Side-chain swaps in a nanobody directed at a Bacillota head-to-tail stopper

Target, a head-to-tail stopper from Bacillota or one domain of it: MLTNASCTLYLAEKDRYRRLTAEAVHWEDTRGANVNKTGSTAVDSTTVYIPFSSLPSTALSEKVSGRDFIIRGIVEDDPETVPIRDIVAGHEAFTVTSVKKCDYGSPWMQHWEVGAK

Starting binder, a 113-residue nanobody: QVQLQESGGGLVQAGGSLRLSCAASGNLSSFFVMGWYRQAPGKEREFVAAIIRDGGAKYADSVKGRFTISRDNAKNTVYLQMNSLKPEDTAVYYCASSSKGYWGQGTQVTVSS

Predicted structure:
């Protein structure tokens, strides 16, 4: 699978968060905002395609809690020592809205599809 | 449910060419990755080629430089252009997605020596 980014997931587990990183993902943004004077564009939503070589087929759940976050790039902040709301506030974080396991076909074709906004 | 229908197989002499088609019953653009597989008699299915929505492709080593996978979202179809065919390319060819793993009936390719 051709990849264009890395990502960091913060997954809610009861009263804690677990951090996962994926070095090689395919990140697709959907943008609806106008370009402002500074050239910045807000990202409305994203779909992230994560090959099983980057996060194994057991790493995620297709049951979405609404409390999980995904960030483009590698974020080193440990949720055990940095409150999740501070991590989210310090980055362009997206709330995970869907997770689909695409586990058919050859290993190169197999991946997670993570929708977020 | 998405259905996949392969076509374009046939009998061809070694060194010849064929173009296979895979028509999807659903919206092809909703599948991030599509692939072609083949199965010769008495063998397991093997990977041939795959393509992602933006055109990135991967090939098995045995077909690199001879086969080209392509995708036409307007026609809802994935293609496999097979050039410089060899007798060892003889197989039933299948298309599939990673999300559903649907295998149609396949299309027979027979390469005579």
């Amino acid at each position: 699978m051709l990849t264009n980014a890395s990502c960091t997931l913060y997954l809610a587990e009861k009263d804690r968060y677990r951090r996962l990183t994926a070095e090689a993902v395919h990140w697709e943004d959907t943008r609806g905002a106008n370009v402002n004077k500074t050239g910045s564009t807000a990202v409305d939503s994203t779909t992230v395609y994560i090959p099983f070589s980057s996060l194994p087929s057991t790493a995620l759940s297709e049951k979405v809690s609404g409390r999980d976050f995904i960030i483009r790039g590698i974020v080193e902040d440990d949720p055990e020592t940095v409150p999740i709301r501070d991590i989210v506030a310090g980055h362009e974080a997206f709330t995970v809205t869907s997770v689909k396991k695409c586990d058919y076909g050859s290993p190169w074709m197999q991946h997670w599809e993570v929708g977020a906004k | 449910q998405v259905q996949l229908q392969e076509s374009g197989g046939g009998l061809v002499q070694a060194g010849g060419s064929l173009r296979l088609s895979c028509a999807a019953s659903g919206n092809l653009s909703s599948f991030f990755v599509m692939g072609w597989y083949r199965q010769a008699p008495g063998k397991e299915r093997e990977f041939v080629a795959a393509i992602i929505r933006d055109g990135g492709a991967k090939y098995a080593d045995s077909v690199k430089g001879r086969f080209t996978i392509s995708r036409d979202n307007a026609k809802n179809t994935v293609y496999l252009q097979m050039n410089s065919l060899k007798p060892e390319d003889t197989a039933v060819y299948y298309c599939a997605s990673s999300s559903k793993g649907y295998w149609g009936q396949g299309t027979q390719v027979t390469v005579s020596s």

The site on the target comprised strand residues His26, Glu28, Tyr49, Lys100, Cys102, His111 and Glu113, helical residues Trp108 and Met109, and loop residues Met1, Leu2 and Asp103 through Ser106. Numbering ran sequentially along each chain and followed no antibody scheme. All structures and binding outcomes came from computation, and none was measured.

The interaction made by the Met34→Pro + Ser98→Val + Gly101→Ser mutant lost predicted strength against the starting binder. The swaps lay in the binding loops CDR1 (position 34) and CDR3. Neither design could be placed reliably on the target, so no contacts explained the loss.

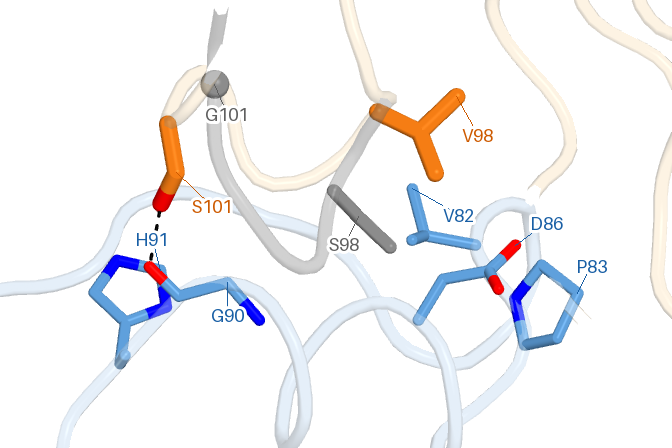
Ser98→Val and Gly101→Ser near target Val82, Pro83 and Asp86, with the old binder laid onto the new pose, old side chains gray, new ones orange and target residues blue. Dashes in these pictures mark polar contacts in a single prediction; only those that persist from model to model count as bonds in the text.

Once Gly35→Ser + Gly56→Leu + Lys58→Arg was introduced, the nanobody became a weaker predicted binder. Glycines in CDR1 and CDR2 acquired side chains, which can restrict a backbone, but the binding geometry remained uncertain.

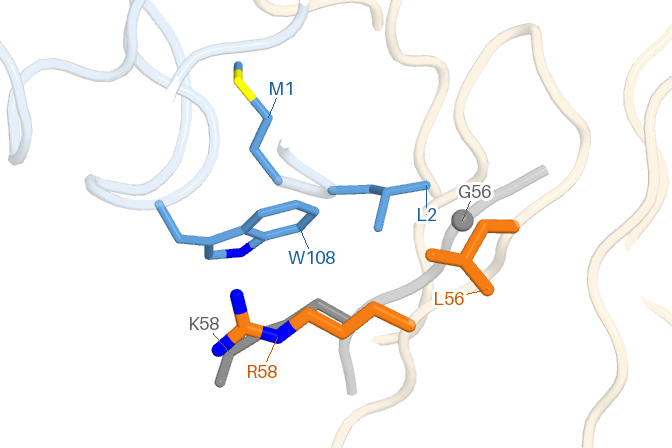
Gly56→Leu and Lys58→Arg with target Met1, Leu2 and Trp108.

The effect of Gly35→Ile + Lys58→Pro + Ser98→Gly on computed binding was detrimental. All three loops changed together, and no dependable complex emerged to show which swap mattered.

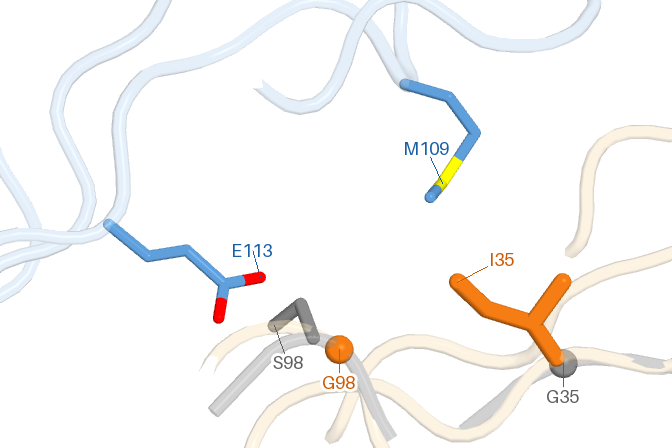
Ser98→Gly and Gly35→Ile with target Met109 and Glu113, the old binder laid onto the new pose.

The Phe32→Asp mutant showed a loss in predicted affinity. It traded an aromatic ring in CDR1 for a small acid, suggesting that bulk or hydrophobicity was useful there, although no contacts could be assigned.

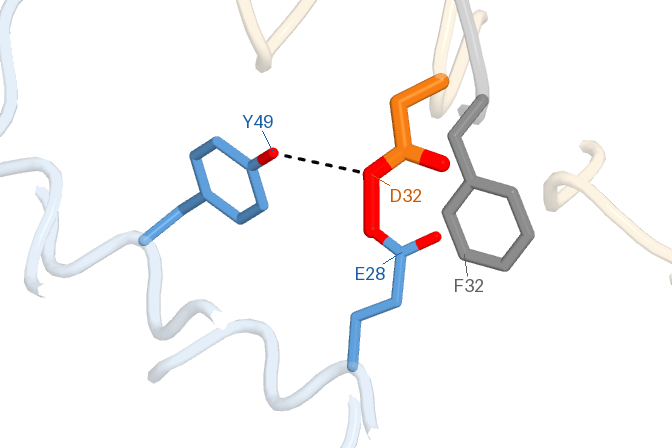
Phe32→Asp with target Glu28 and Tyr49, the old binder laid onto the new pose.

The Ile51→Val + Gly56→Ser mutant kept about the predicted binding strength of the starting design. These modest CDR2 changes left the binder's placement unresolved and were not carried forward.

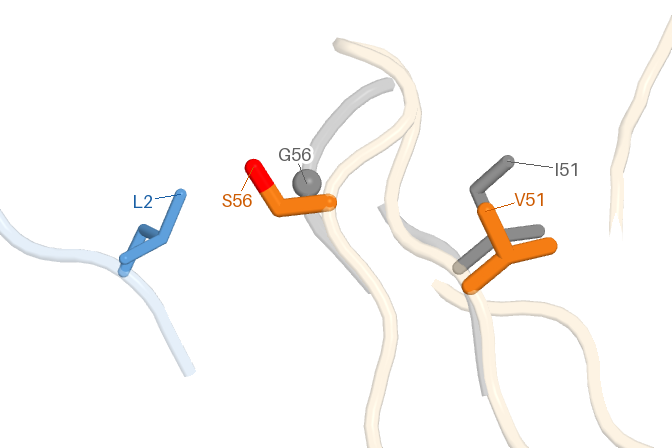
Gly56→Ser and Ile51→Val with target Leu2.

With Gly35→Glu, the nanobody was expected to bind more weakly. This single swap put a charged side chain where CDR1 had carried none, and the uncertain structure could not separate the effects of size and charge.

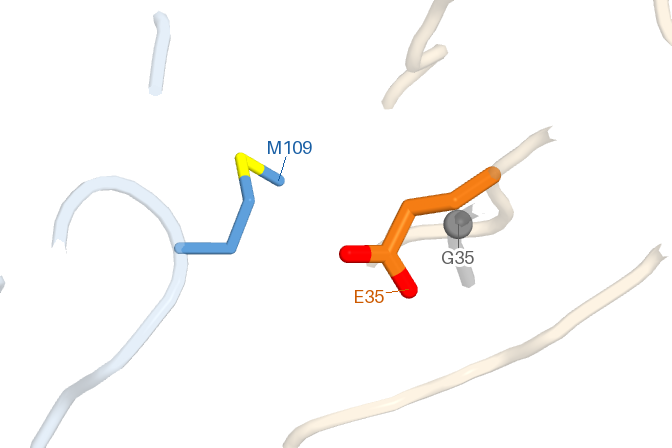
Gly35→Glu with target Met109.

The effect of Gly35→Leu on modelled binding was unfavorable, again without a trustworthy geometry. Since an acidic and a hydrophobic residue had each done worse than glycine, the position probably had little room or needed glycine's flexibility.

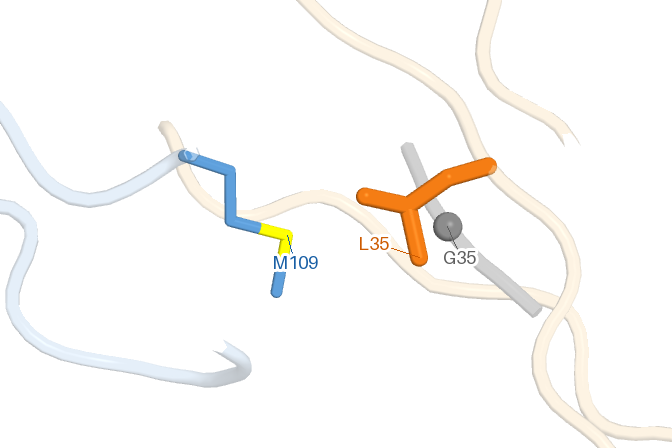
Gly35→Leu with target Met109.

The Gly35→Asn + Ser99→Met + Lys100→Arg mutant gave a drop in predicted affinity and no interpretable interface. Replacing Gly35 might have been enough to cause this, so the two CDR3 swaps could not be judged.

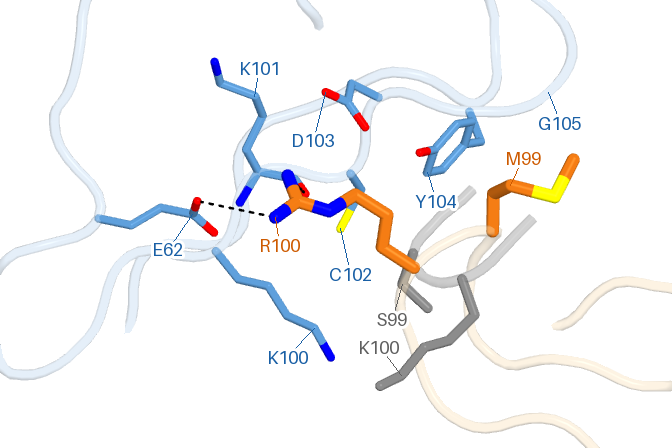
Binder swaps Ser99→Met and Lys100→Arg with target Glu62 and Lys100 through Gly105.

The interaction made by the Phe32→Leu mutant lost computed strength against the starting design. No reliable contacts were available, but leucine preserved hydrophobicity, which pointed to the size or flat shape of the ring as the useful property.

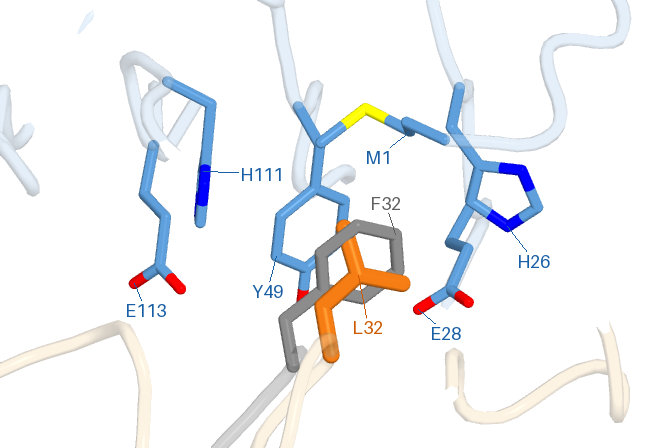
Phe32→Leu with target Met1, His26, Tyr49 and His111.

Once Gly35→Asn + Ala57→Glu + Ser99→Glu was introduced, predicted binding weakened. The mutant added negative charge to CDR2 and CDR3 while removing the CDR1 glycine, and its orientation was too uncertain to reveal a cause.

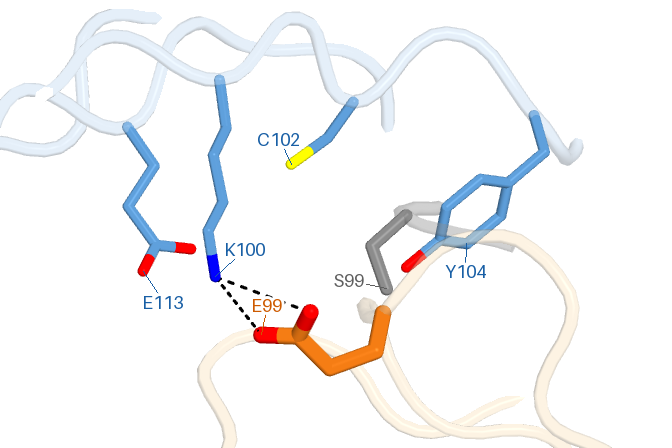
Ser99→Glu with target Lys100, Cys102, Tyr104 and Glu113.

The effect of Arg53→Leu + Asp54→Tyr + Ser99→Thr on predicted binding was detrimental. Two charged CDR2 residues became more hydrophobic and CDR3 gained a methyl group, with no credible complex to explain the result. The starting sequence remained the best design so far.

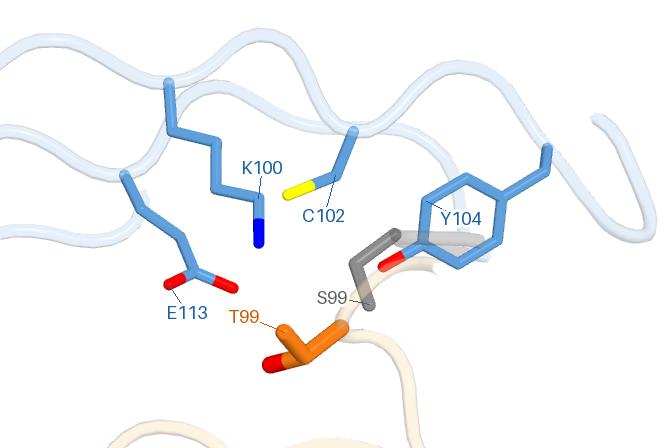
Ser99→Thr with target Lys100, Cys102, Tyr104 and Glu113.

The Ser98→Ala mutant showed a gain in predicted affinity and became the best design so far. The binder now took a well-defined position, with Ala98 in CDR3 resting against target Cys102 and Met109 and its backbone hydrogen-bonded to the backbone of target Asp103 and Tyr104. Removing the serine hydroxyl probably suited the nonpolar, sulfur-containing side chains and let the backbones meet. Valine and glycine at this position had appeared only alongside other swaps, so those losses did not show that alanine alone would fit.

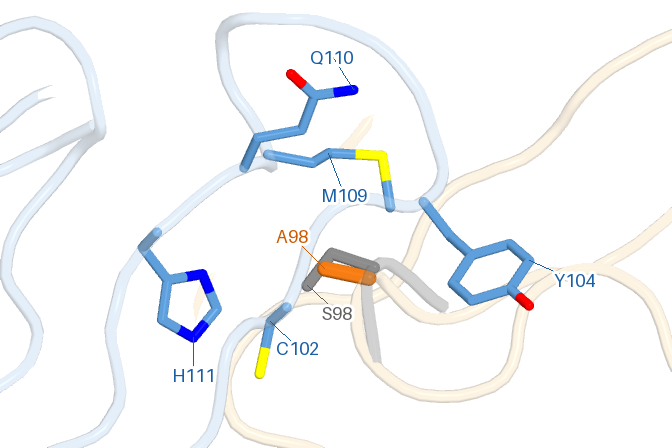
Ser98→Ala with target Cys102, Tyr104 and Met109.

The interaction made by the Phe32→Leu + Gly101→Phe mutant lost a great deal of predicted strength against the Ala98 design. Binder Phe32 had nestled among target Met1, His26, Tyr49 and His111, whereas Gly101 had only grazed target Tyr104. The mutant no longer had a settled position. Leucine probably filled the largely aromatic patch less well, in keeping with its earlier result alone, although the new bulk in CDR3 may have contributed.

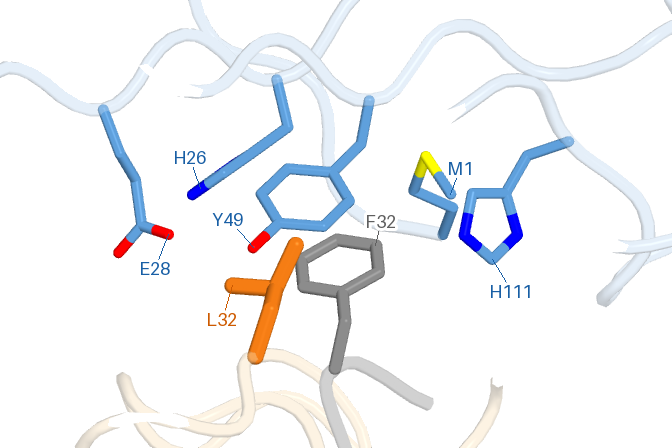
Phe32→Leu with target Met1, His26, Glu28, Tyr49 and His111.

With Phe32→Ala, the nanobody became a far weaker predicted binder. Removing the ring that had met target Met1, His26, Tyr49 and His111 was enough to lose the defined complex. Aspartate, leucine and alanine had now each fallen short of phenylalanine, suggesting that this patch needed a broad aromatic surface.

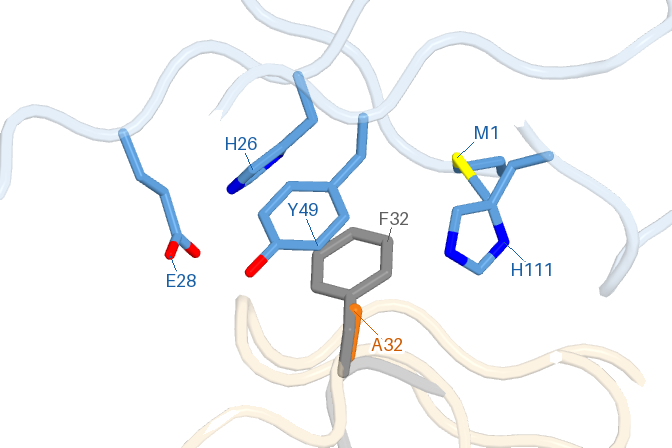
Phe32→Ala with target Met1, His26, Tyr49 and His111, the mutant laid onto the earlier design's pose.

The effect of Ser99→Lys on computed binding was about neutral, and the mutant was set aside. The CDR3 serine had made only marginal contact with target Lys100, Cys102 and Tyr104. The lysine lay against target Cys102 and formed a salt bridge with target Glu113. The cost of desolvating and ordering a flexible, charged side chain may have offset these contacts.

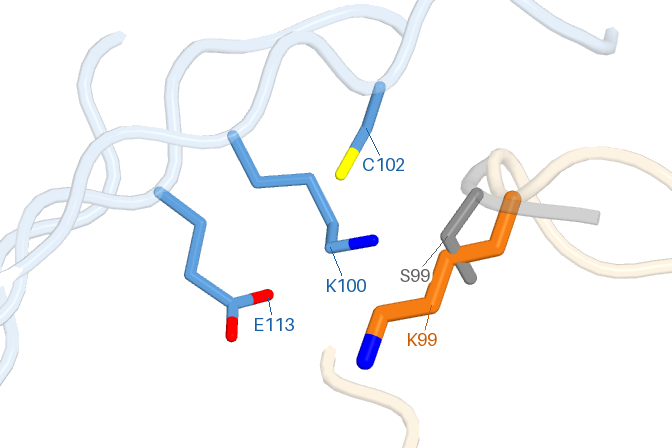
Ser99→Lys with target Lys100, Cys102 and Glu113.

The Arg53→Lys + Gly56→Asp + Ser99→Lys mutant gained predicted affinity, and all three swaps joined Ala98 in the best design so far. In CDR2, Lys53 preserved arginine's salt bridge to target Glu28 and hydrogen bond to target Tyr49. Gly56 had scarcely reached target Leu2 and Trp108, whereas Asp56 pressed against Leu2 and hydrogen-bonded to its backbone. Lys99 again engaged target Cys102 and Glu113. Nearby, binder Ile52 gained contact with target Met1, and a close approach between two like charges, binder Asp54 and target Glu28, disappeared. Because Lys99 alone had been neutral, the gain probably required one or both CDR2 swaps, though neither was tested separately.

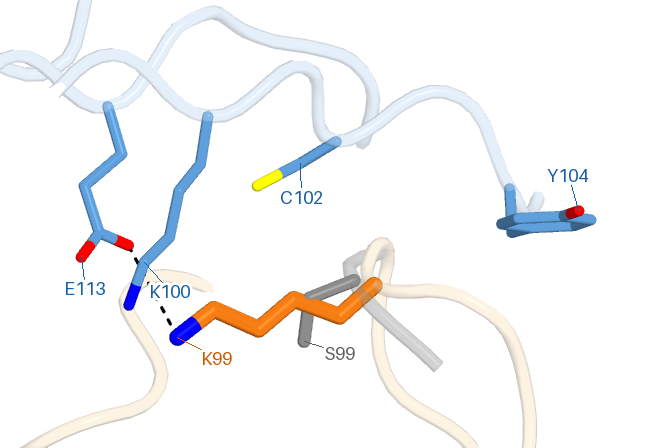
Ser99→Lys with target Lys100, Cys102, Tyr104 and Glu113.

The interaction made by the Gly35→Asn + Ile52→Arg + Lys99→Leu mutant was predicted to be far weaker than that of the best design so far. Beforehand, Gly35 had just brushed target Met109, Ile52 had rested on target Met1 and Trp108, and Lys99 had contacted target Cys102 and paired with target Glu113. Afterward, the binder could not be placed with confidence. Crowding at position 35, a charge in a hydrophobic contact and removal of the salt-bridging lysine were all possible causes.

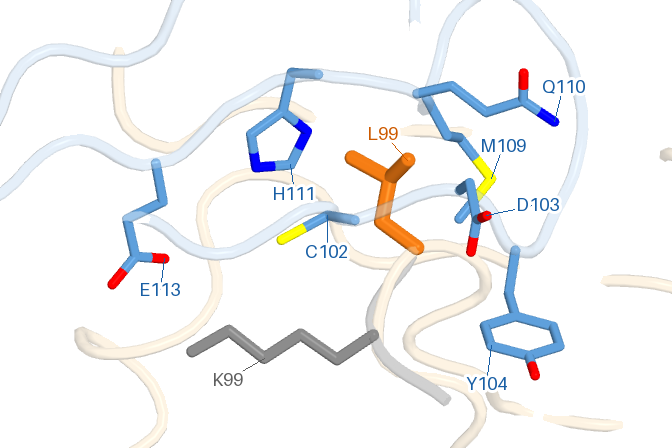
Lys99→Leu with target Cys102, Tyr104 and Glu113, the mutant laid onto the earlier design's pose.

Once Asp54→Ser + Lys58→Asn was introduced, the nanobody became a tighter predicted binder, and both CDR2 swaps were retained. Asp54 had made only glancing contact with target His26, while Ser54 sat against target Leu2 and hydrogen-bonded to its backbone. Asn58 kept the contact that lysine had made with target Trp108. Binder Lys53 also gained packing against target Tyr49, as did binder Asp56 against target Met1. A small, neutral hydrogen-bonding residue may have let the loop settle closer to the start of the target chain, but the contributions of the two swaps were not separated.

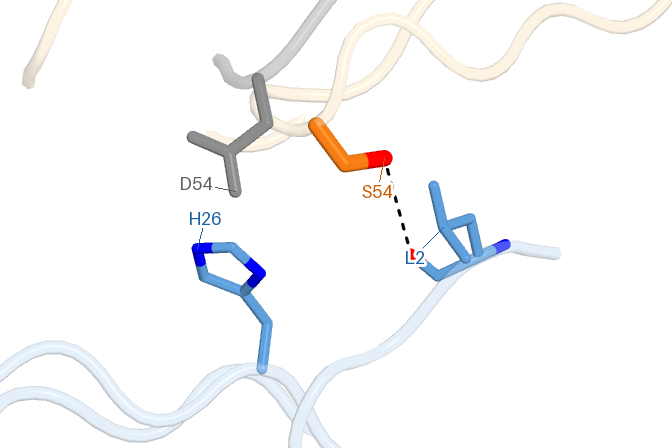
Asp54→Ser with target Leu2 and His26.

The effect of Ala50→Val on predicted binding was strongly detrimental, and the swap was not kept. Both side chains at this CDR2 position lay against target Trp108 and Met109, but the surrounding contacts shifted. Binder Ile52 exchanged target Met1 for Leu2, framework Phe47 lost target Ser106, and binder Lys53 lost its packing against target Tyr49. The branched valine probably overfilled a snug space and displaced its neighbors.

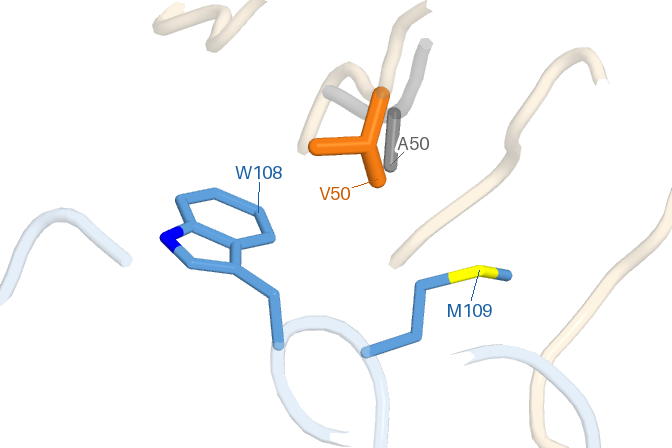
Ala50→Val with target Trp108 and Met109.

The best design overall carried Arg53→Lys + Asp54→Ser + Gly56→Asp + Lys58→Asn + Ser98→Ala + Ser99→Lys. Its predicted binding was far better than that of the starting design, and its interface was modelled with confidence.

Final binder: QVQLQESGGGLVQAGGSLRLSCAASGNLSSFFVMGWYRQAPGKEREFVAAIIKSGDANYADSVKGRFTISRDNAKNTVYLQMNSLKPEDTAVYYCASAKKGYWGQGTQVTVSS

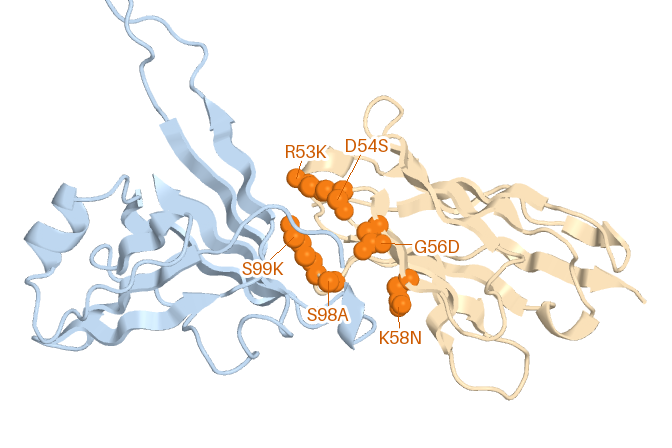
The whole final complex, with the target pale blue, the binder pale orange and side chains that differ from the start as orange spheres.

Taken together, the predictions favored a binder with a large aromatic residue at position 32, facing target Met1, His26, Tyr49 and His111, and small residues around target Met109. Alanine at position 98 was the only swap that helped on its own, and it accompanied backbone pairing with target Asp103 and Tyr104. Binder Val33, Ala50, Ile52 and Asn58 covered target Trp108, while framework Tyr37 and Phe47 met the adjoining loop at target Ser106 and binder Lys100 lay against target Tyr104. Val33 and the two framework residues were never varied, so their importance was inferred from contacts alone.

Around this core, the favored design placed a positive side chain at position 53 opposite target Glu28, and short hydrogen-bonding side chains at positions 54 and 56 against the backbone of target Leu2, all features of the combined mutants that improved. Lysine at position 99 reached target Glu113 but brought no clear benefit alone. The predictions argued against replacing the ring at position 32 with a smaller side chain, adding a side chain at position 35 or enlarging Ala50, and, less firmly, against a charge at position 52 or an acid close to target Glu28.